Cas2 from Bacillota is a CRISPR-associated endoribonuclease. The site considered here lies across several of its β-strands and the adjoining loops, and the binder is an antibody Fv.

Target sequence: MFVIVAYDVSSSRGTKIMKICRKYLHHVQKSVFEGTITEAKLKQLQRELKNTLIPDLDKVSIYCLDSIKYASKIQIGAVEDMDIFL

Starting design: VH: EVQLVESGGGVVQPGGSLRLSCAASGFTAGVLVQSWIRQAPGKGLEWVSGILRSGSLKYYRDSVKGRFTISRDNSRKTLYLQMNSLRAEDTAVYYCARYALRLSPGDDGDYWGQGTTVTVSS VL: DIVMTQTPLSLPVTPGEPASISCRSNQDLLNSNGKNLLEWYLQKPGQSPRLLIYKASNRASGVPDRFSGSGAGTDFTLRISRVEAEDVGVYYCMQALEAPLTFGQGTKVDIK

Folding the sequences together gives this model.
């Protein structure tokens, strides 16, 4: 499946989150990774992110493409909407 | 204000080429997919091509594959459609459209430009 | 390609009365996540299209509640509970399940 990961974390944790995402996906923009991933690898990525981020402060959104136009959203950390500047 | 402005339309002979542009301004939310949709005079809507904002995934309707190329310049925030080997049936108003990511309950719109006219005639 | 068929193609209406437009696909539009990936658009005279309904039954932001979508699988309906004069234009259904994205032929709604 194709996924887009966008994160909003403090600069001090940004490098650690980036290193985790880089193991699975391609860096395409500041704080944005994407690529084709298996369901098993996606679950592994989610576990690593959950173990690393601070739930009350850090925000990670994973968009799983359902079609060319629609995506399902997985939210990790703070539940408020992210500011994504593309 | 969110704006999409198409340009590059015109009159061209069969076999000719045109490059359409779609300039975007005023967007502050994430954008997932950008598309070209066309409408021939007096006819319905026809999806032509789509691109994931990063350029990783590109899609075309079969009738334009090999002739049209969708691309994006992220530094200029501009979507392009290069149209080669144009045919009479490509005559239409061409719209660009962008789909916002659904980041909140109120963020569920799509955005369309006003269109640019392409006429292919002998 | 998924073929979308709309009926009727022309729909004269009287303001204040209900109206319905049917859309049928030649393939099931239900995706693996249980969503019907069908949309409805309105193109008013001289304007670009506007999204009314997504995923078969969800109203887009700013769309009046007199518009509703229903259906599943291959059969879908757009209903206007009380037509207003500003509702004139051409209505399109579109499948968003797979590329190429495909529209119905359009239904022209006009005042009688």
């Amino acid at each position: 499946m194709f996924v887009i990961v966008a994160y909003d974390v403090s600069s001090s944790r940004g490098t650690k989150i980036m290193k985790i995402c880089r193991k699975y996906l391609h860096h395409v923009q500041k704080s944005v990774f994407e690529g084709t991933i298996t369901e098993a690898k996606l679950k592994q990525l989610q576990r690593e992110l959950k173990n690393t981020l601070i739930p009350d402060l850090d925000k990670v959104s994973i968009y799983c493409l359902d079609s060319i136009k629609y995506a399902s959203k997985i939210q990790i950390g703070a539940v408020e909407d992210m500011d994504i500047f593309l | 204000e969110v704006q999409l402005v198409e340009s590059g339309g015109g009159v061209v002979q069969p076999g000719g080429s045109l490059r359409l542009s779609c300039a975007a301004s005023g967007f502050t939310a994430g954008v997932l997919v950008q598309s070209w949709i066309r409408q021939a005079p007096g006819k319905g809507l026809e999806w032509v091509s789509g691109i994931l904002r990063s350029g990783s995934l590109k899609y075309y309707r079969d009738s334009v594959k090999g002739r049209f190329t969708i691309s994006r310049d992220n530094s200029r925030k501009t979507l392009y459609l290069q149209m080669n080997s144009l045919r009479a049936e490509d005559t239409a108003v061409y719209y660009c459209a962008r789909y916002a990511l659904r980041l909140s309950p109120g963020d569920d719109g799509d955005y369309w430009g006003q269109g640019t006219t392409v006429t292919v005639s002998s | 390609d998924i073929v979308m068929t709309q009926t009727p193609l022309s729909l004269p209406v009287t303001p204040g009365e209900p109206a319905s437009i049917s859309c049928r696909s030649n393939q099931d539009l239900l995706n693996s996540n249980g969503k019907n990936l069908l949309e409805w658009y309105l193109q008013k005279p001289g304007q670009s299209p506007r999204l009314l309904i997504y995923k078969a039954s969800n109203r887009a932001s700013g769309v009046p509640d007199r518009f509703s979508g229903s259906g599943a699988g291959t059969d879908f309906t757009l209903r206007i509970s009380r037509v207003e004069a500003e509702d004139v234009g051409v209505y399109y259904c579109m499948q968003a399940l797979e590329a190429p994205l495909t529209f119905g032929q359009g239904t022209k709604v006009d005042i009688k």

All structures and binding outcomes here come from a prediction model, and none is measured. Binder residues are marked HC (heavy chain) or LC (light chain), and unmarked residues belong to the target. Numbering is sequential along each chain. The starting design serves as the current lead until a variant replaces it.

Step 1 combines HC Arg102Glu and LC Ala96Leu. HC Arg102 has no stable contact, while LC Ala96 rests on Tyr70 and hydrogen-bonds to Ser67 through its backbone. The model suggests that the pair hinders recognition of the target, so it is dropped. No reliable pose emerges. Leucine may crowd the space beside Tyr70, but its effect cannot be separated from the charge reversal.

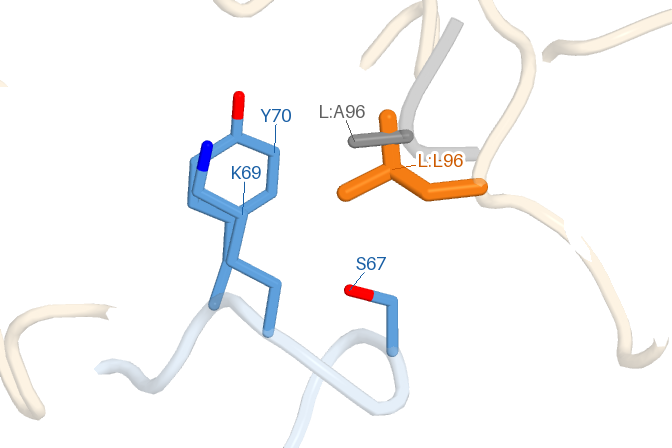
LC Ala96Leu beside Ser67, Lys69 and Tyr70, with the old side chain gray, the new one orange and target residues blue. In every panel, a dashed line is a polar contact in that particular model; the discussion ignores those that don't recur across predictions.

Step 2 makes HC Arg53Val, HC Leu103Glu, LC Asn31Ser and LC Leu101Trp. HC Arg53 hydrogen-bonds to Gln29 and lies against Leu86, HC Leu103 meets Tyr63, LC Asn31 grazes Asp66, and LC Leu101 contacts Ile68. In the prediction, these changes render the binder far less sticky toward the target, and none is kept. The complex is too uncertain to interpret, although a bulky tryptophan against Ile68 is one plausible problem.

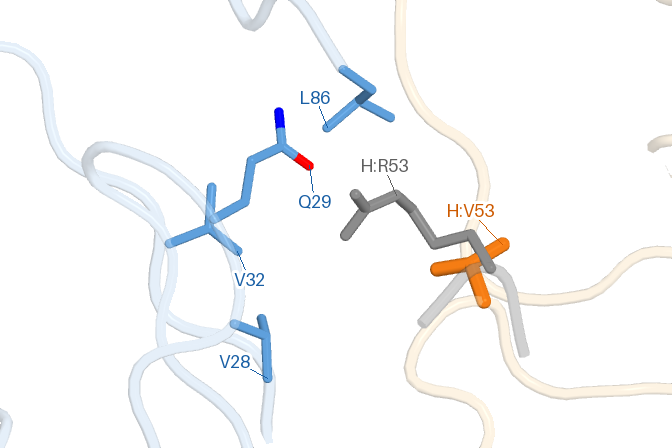
HC Arg53Val, superimposed on the earlier pose, near Val28, Gln29, Val32 and Leu86.

Step 3 brings HC Leu52Ile, HC Leu57Phe, HC Tyr59Arg and LC Leu101Gln. Both HC leucines touch Phe2, while HC Tyr59 and LC Leu101 touch Ile68. In summary, predicted binding moves downward, and the current lead stays. The variant cannot be placed with confidence. Surrounding the nonpolar Ile68 with arginine and glutamine may be costly.

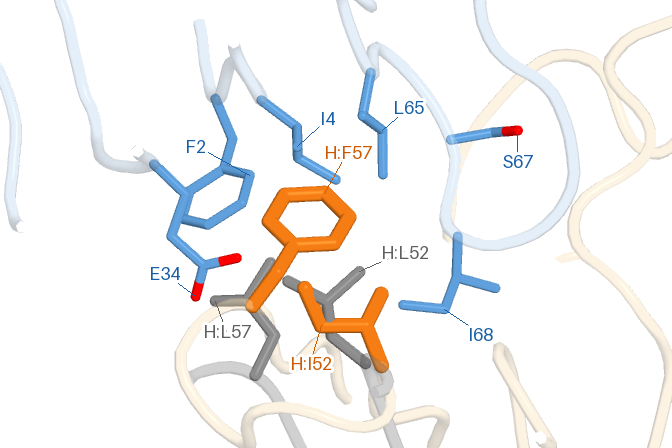
HC Leu52Ile and HC Leu57Phe with Phe2, Ile4, Leu65 and Ile68.

Step 4 pairs HC Ser54Thr and HC Leu57Lys in CDR-H2. The serine hydrogen-bonds to Glu34, and the leucine leans on Phe2. Next to the current lead, this variant is predicted to bind better, and both changes carry forward.

HC Thr54 keeps the Glu34 bond and adds packing against Ile4, Val28 and Phe85, while HC Lys57 still meets Phe2. HC Leu52 gains Ile4, and HC Arg53 loses its Gln29 bond. Threonine's extra methyl probably fills nonpolar space while its hydroxyl serves the acid, though neither change is tested alone.

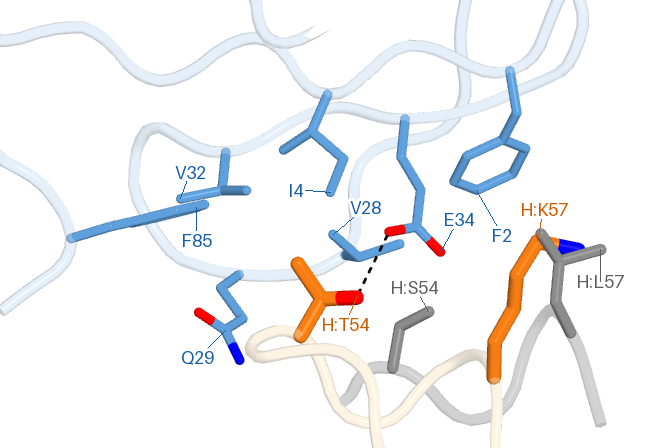
HC Ser54Thr and HC Leu57Lys among Phe2, Ile4, Val28, Glu34 and Phe85.

Step 5 tries HC Thr54Leu, at the position just changed, with LC Asn33Tyr, where the CDR-L1 asparagine hydrogen-bonds to Asp66. Modelled engagement with the target likely fades, so the pair is set aside. HC Leu54 only brushes Gln29, whereas LC Tyr33 packs against Asp66 and Ser72 and bonds to the latter. Losing threonine's hydroxyl and compact fit may outweigh those contacts.

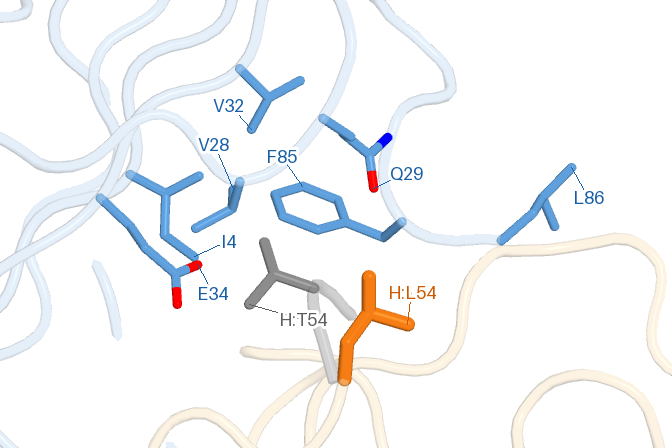
HC Thr54Leu near Ile4, Val28, Gln29, Glu34 and Phe85.

Step 6 is HC Arg53Pro alone. In the current lead, this CDR-H2 arginine lies against Phe85 and hydrogen-bonds to the Leu86 backbone. It seems from the prediction that the variant binds more strongly, and it becomes the current lead.

HC Pro53 nestles against Ile4 and Leu86. In neighbouring CDR-H1, HC Gly30 gains backbone-to-backbone hydrogen bonds with Ile84 and Leu86, and HC Ala29 reaches Asp83, although some packing elsewhere is lost. The compact, rigid ring may let the target's C-terminal tail settle along CDR-H1.

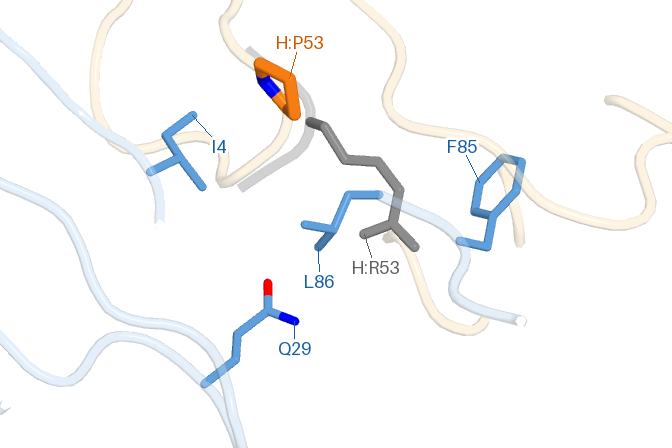
HC Arg53Pro with Ile4, Gln29, Phe85 and Leu86.

Step 7 combines HC Pro53Met and HC Ser56His. The proline touches Ile4 and Leu86, and the serine hydrogen-bonds to Glu34. The model suggests that these changes hinder recognition, and the current lead stands. HC Met53 moves to Phe85, HC His56 trades the Glu34 bond for contact with Val28, and HC Gly30 loses its bonds to the tail. Either loss of hydrogen bonding could contribute.

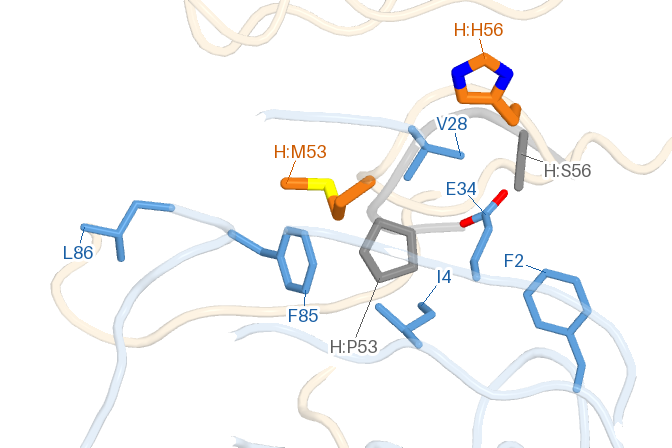
HC Pro53Met and HC Ser56His near Ile4, Val28, Glu34, Phe85 and Leu86.

Step 8 makes HC Pro53Lys and HC Tyr99Asp, replacing the ring against Ile4 and Leu86 and a CDR-H3 tyrosine against Lys69. As computed, the pair leaves the binder less sticky and is not retained. The pose shifts: HC Asp99 forms a salt bridge with Lys69, and HC Lys53 bonds to the backbone of Phe85 and Leu86. These attractive pairings apparently fail to offset another loss of the HC Gly30 bonds.

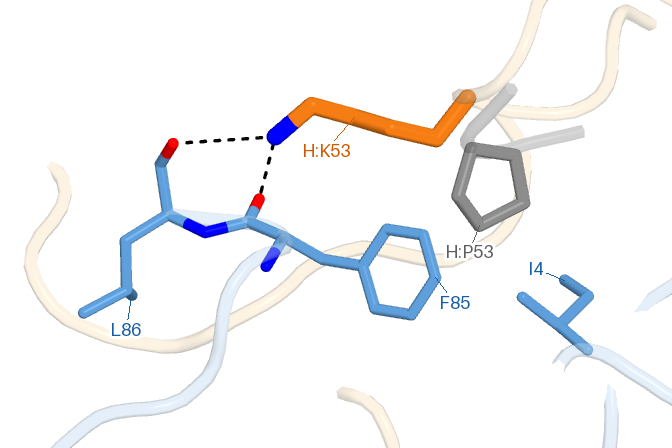
HC Pro53Lys beside Ile4, Phe85 and Leu86.

Step 9 introduces HC Gly30Lys and HC Leu32Asn in CDR-H1. The glycine pairs with the backbone of Ile84 and Leu86, while the leucine pairs with that of Leu86 and rests on Phe85. The direction of predicted binding is downward, so both are dropped. Each new residue merely skims Leu86. Pairing with the tail may depend on glycine's conformational freedom, leucine's nonpolar support, or both.

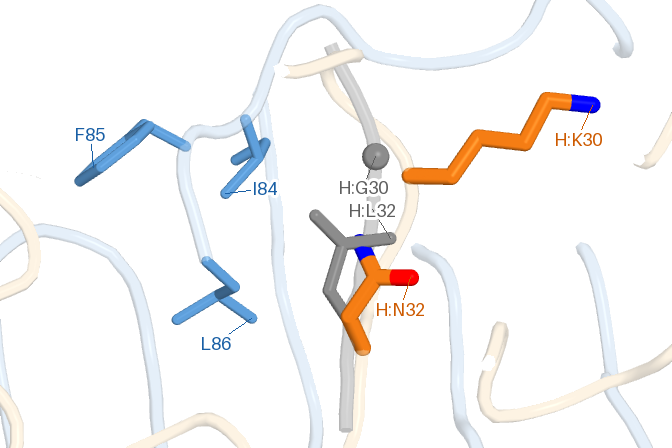
HC Gly30Lys and HC Leu32Asn alongside Ile84, Phe85 and Leu86.

Step 10 applies HC Val31Arg, HC Pro53Ala, HC Arg98Tyr and HC Leu101Arg. The valine contacts Tyr63 and Leu86, the proline contacts Ile4 and Leu86, and the arginine grazes Phe85. The CDR-H3 leucine packs against Tyr63 and Ala71 and pairs with the Ala71 backbone. Next to the current lead, the variant is expected to bind far worse and is discarded.

HC Arg31 finds no lasting partner, and HC Arg101 keeps only the backbone bond. HC Ala53 and HC Tyr98 meet Phe85, but CDR-H1 loses its bonds to Leu86. Charged replacements around Tyr63 and removal of the proline may both matter.

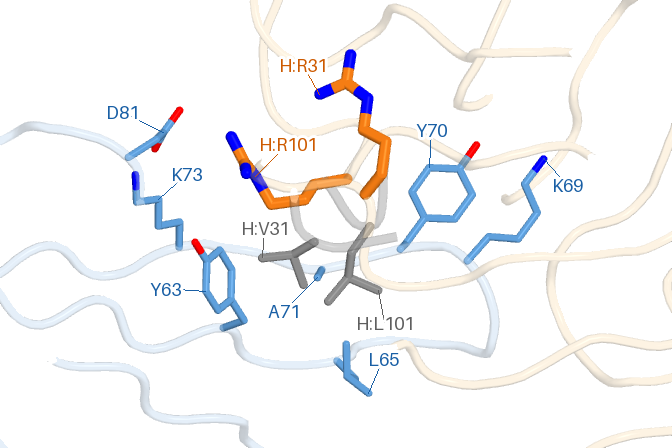
HC Leu101Arg and HC Val31Arg with Tyr63, Leu65, Ala71 and Asp81.

Step 11 makes only HC Val31Tyr, replacing the valine against Tyr63 and Leu86. Engagement likely weakens in the model, and valine stays. HC Tyr31 touches Tyr63, Asp83 and Ile84, but HC Ala29 loses Asp83 and the HC Gly30 bonds disappear. The larger ring probably nudges the tail out of alignment.

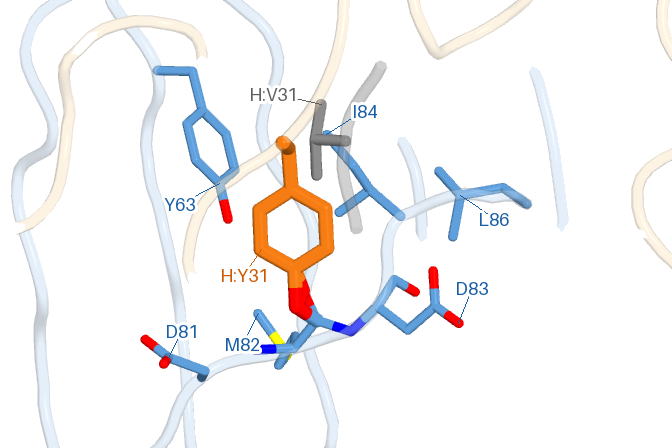
HC Val31Tyr near Tyr63, Asp83, Ile84 and Leu86.

Step 12 is LC Glu39Leu. This CDR-L1 glutamate forms a salt bridge with Lys69 and a hydrogen bond with Tyr70. The variant seems, by prediction, to bind far less strongly than the current lead, which is kept. No dependable pose results. Leucine can supply neither polar interaction, so this single change suggests that Lys69 and Tyr70 need a polar, probably acidic, partner here.

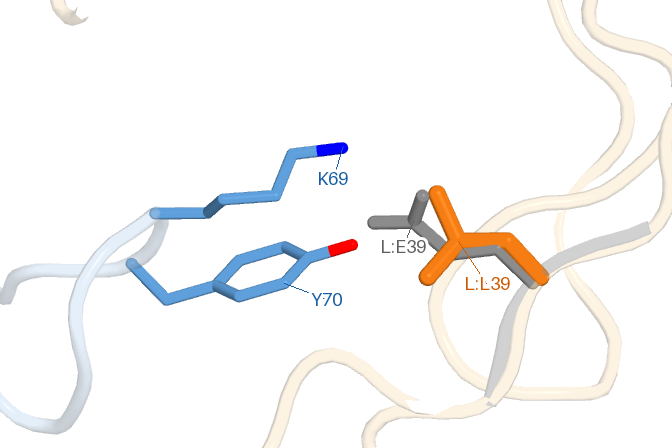
LC Glu39Leu, superimposed on the earlier pose, beside Lys69 and Tyr70.

Step 13 combines HC Ala29Ser, HC Arg102Gln, HC Leu103Glu and LC Asn31Ser. HC Ala29 touches Asp83, HC Arg102 lies against the like-charged Lys73, HC Leu103 meets Tyr70, and LC Asn31 brushes Asp66. The model suggests that the set enhances recognition, and all four changes enter the current lead.

HC Ser29 contacts Asp83 and Ile84, and LC Ser31 hydrogen-bonds to Asp66. HC Gln102 and HC Glu103 take over backbone pairing with Ala71 from HC Leu101, and the glutamate also meets Ser72. Relief of charge repulsion and the new bonds may each help. HC Leu103Glu and LC Asn31Ser also appear in step 2, so a group's outcome says little about each member.

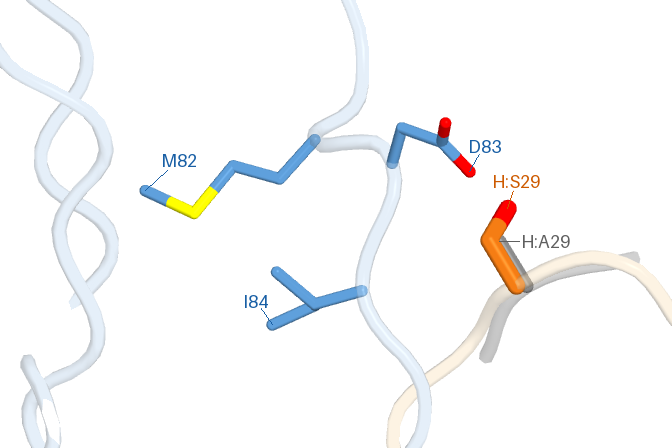
HC Ala29Ser with Met82, Asp83 and Ile84.

Step 14 tries LC Ala96Asn in CDR-L3, where alanine touches Tyr70 and its backbone bonds to Ser67. The change makes the modelled binder less sticky and is dropped. LC Asn96 keeps Tyr70 but loses the Ser67 bond, and LC Ser31 loses its Asp66 bond. Together with step 1, this suggests little room for a larger side chain.

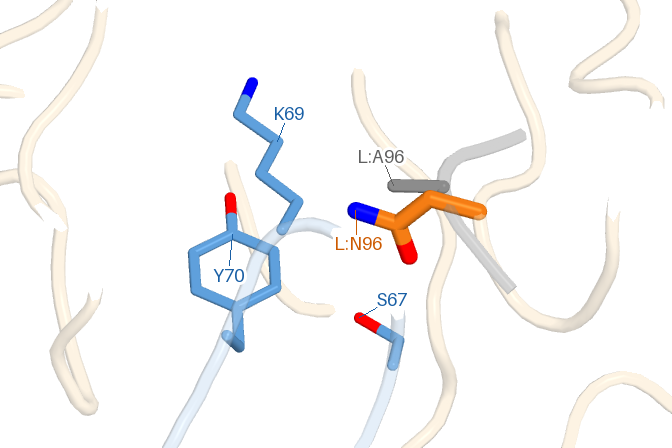
LC Ala96Asn beside Ser67, Lys69 and Tyr70.

Step 15 pairs HC Glu103Thr with LC Met94Asp. The glutamate pairs with the Ala71 backbone and touches Ser72, while the CDR-L3 methionine only just reaches Lys69. In brief, computed binding goes down, and the current lead holds. HC Thr103 merely grazes Lys73, and LC Asp94 makes no stable contact, so an acid near Lys69 does not guarantee a salt bridge. The lost Ala71 pairing may contribute.

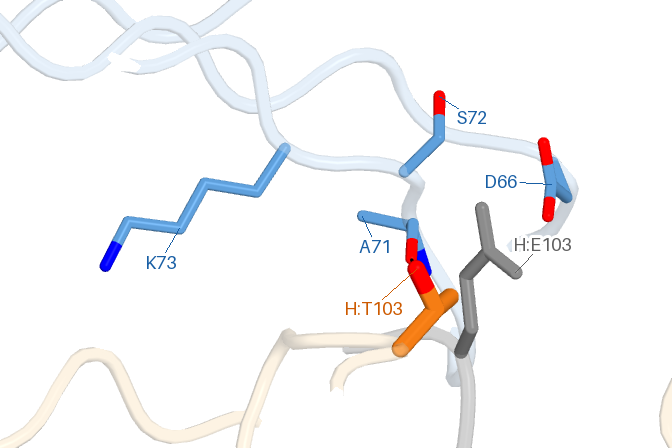
HC Glu103Thr near Asp66, Ala71, Ser72 and Lys73.

Step 16 makes HC Gln34Glu, HC Pro53Ala, HC Lys57Leu and HC Glu103Leu. The glutamine skims Phe85, the proline meets Ile4 and Leu86, the lysine rests on Phe2, and the glutamate engages Ala71 and Ser72. Compared with the current lead, the variant is predicted to bind far worse and is not kept.

HC Glu34 has no steady partner, HC Leu57 retains Phe2, and HC Leu103 exchanges the Ala71 pairing for Tyr63 and Lys73. HC Ala53 moves to Phe85, and the HC Gly30 bonds vanish again. Disturbing both regions of backbone pairing could explain the large decline.

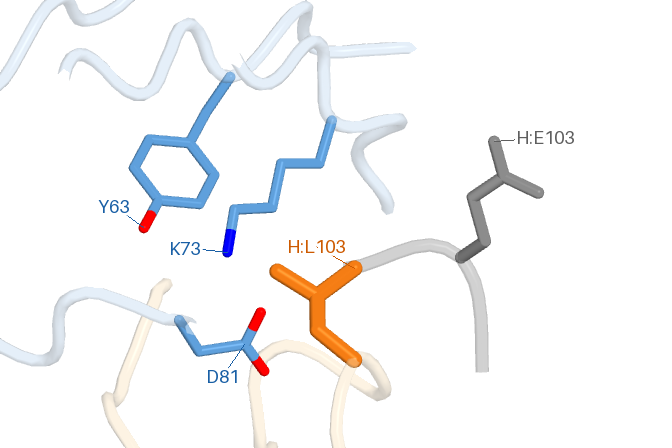
HC Glu103Leu with Tyr63, Lys73 and Asp81, the earlier binder superimposed on the new pose.

The best design overall comes from step 13. It carries HC Ala29Ser, HC Arg53Pro, HC Ser54Thr, HC Leu57Lys, HC Arg102Gln, HC Leu103Glu and LC Asn31Ser. It is predicted to bind far better than the start, with a confidently modelled interface.

Final design: VH: EVQLVESGGGVVQPGGSLRLSCAASGFTSGVLVQSWIRQAPGKGLEWVSGILPTGSKKYYRDSVKGRFTISRDNSRKTLYLQMNSLRAEDTAVYYCARYALQESPGDDGDYWGQGTTVTVSS VL: DIVMTQTPLSLPVTPGEPASISCRSNQDLLSSNGKNLLEWYLQKPGQSPRLLIYKASNRASGVPDRFSGSGAGTDFTLRISRVEAEDVGVYYCMQALEAPLTFGQGTKVDIK

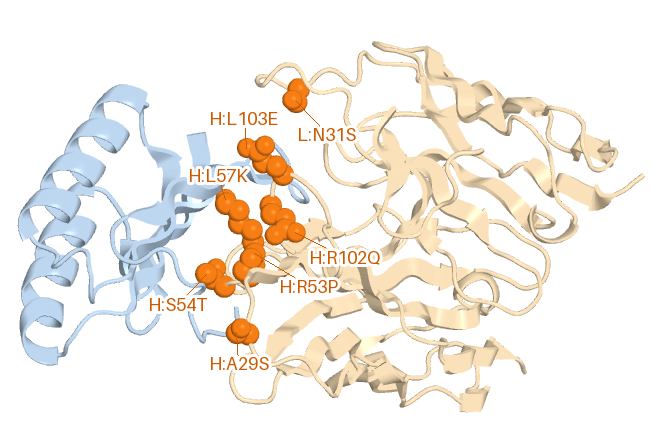
The whole final complex, with the target pale blue, the binder pale orange and side chains that differ from the start as orange spheres.

The predictions favor a binder that pairs with the target's backbone in two places: HC Gly30 and HC Leu32 along the Ile84–Leu86 tail, and HC Gln102 and HC Glu103 at Ala71. Single changes give the clearest side-chain preferences: rigid HC Pro53 against Ile4 and Leu86, compact nonpolar HC Val31 against Tyr63, acidic LC Glu39 for Lys69 and Tyr70, and small LC Ala96 beside Ser67.

Grouped changes more tentatively favor small hydroxyl side chains at HC 54 and HC 56 for Glu34 and at LC 31 for Asp66, nonpolar or aromatic cover for Ile68, and a neutral HC 102 near Lys73. The predictions discourage removing the LC 39 acid, enlarging HC 31 or LC 96, and gaining side-chain contacts at the expense of backbone pairing.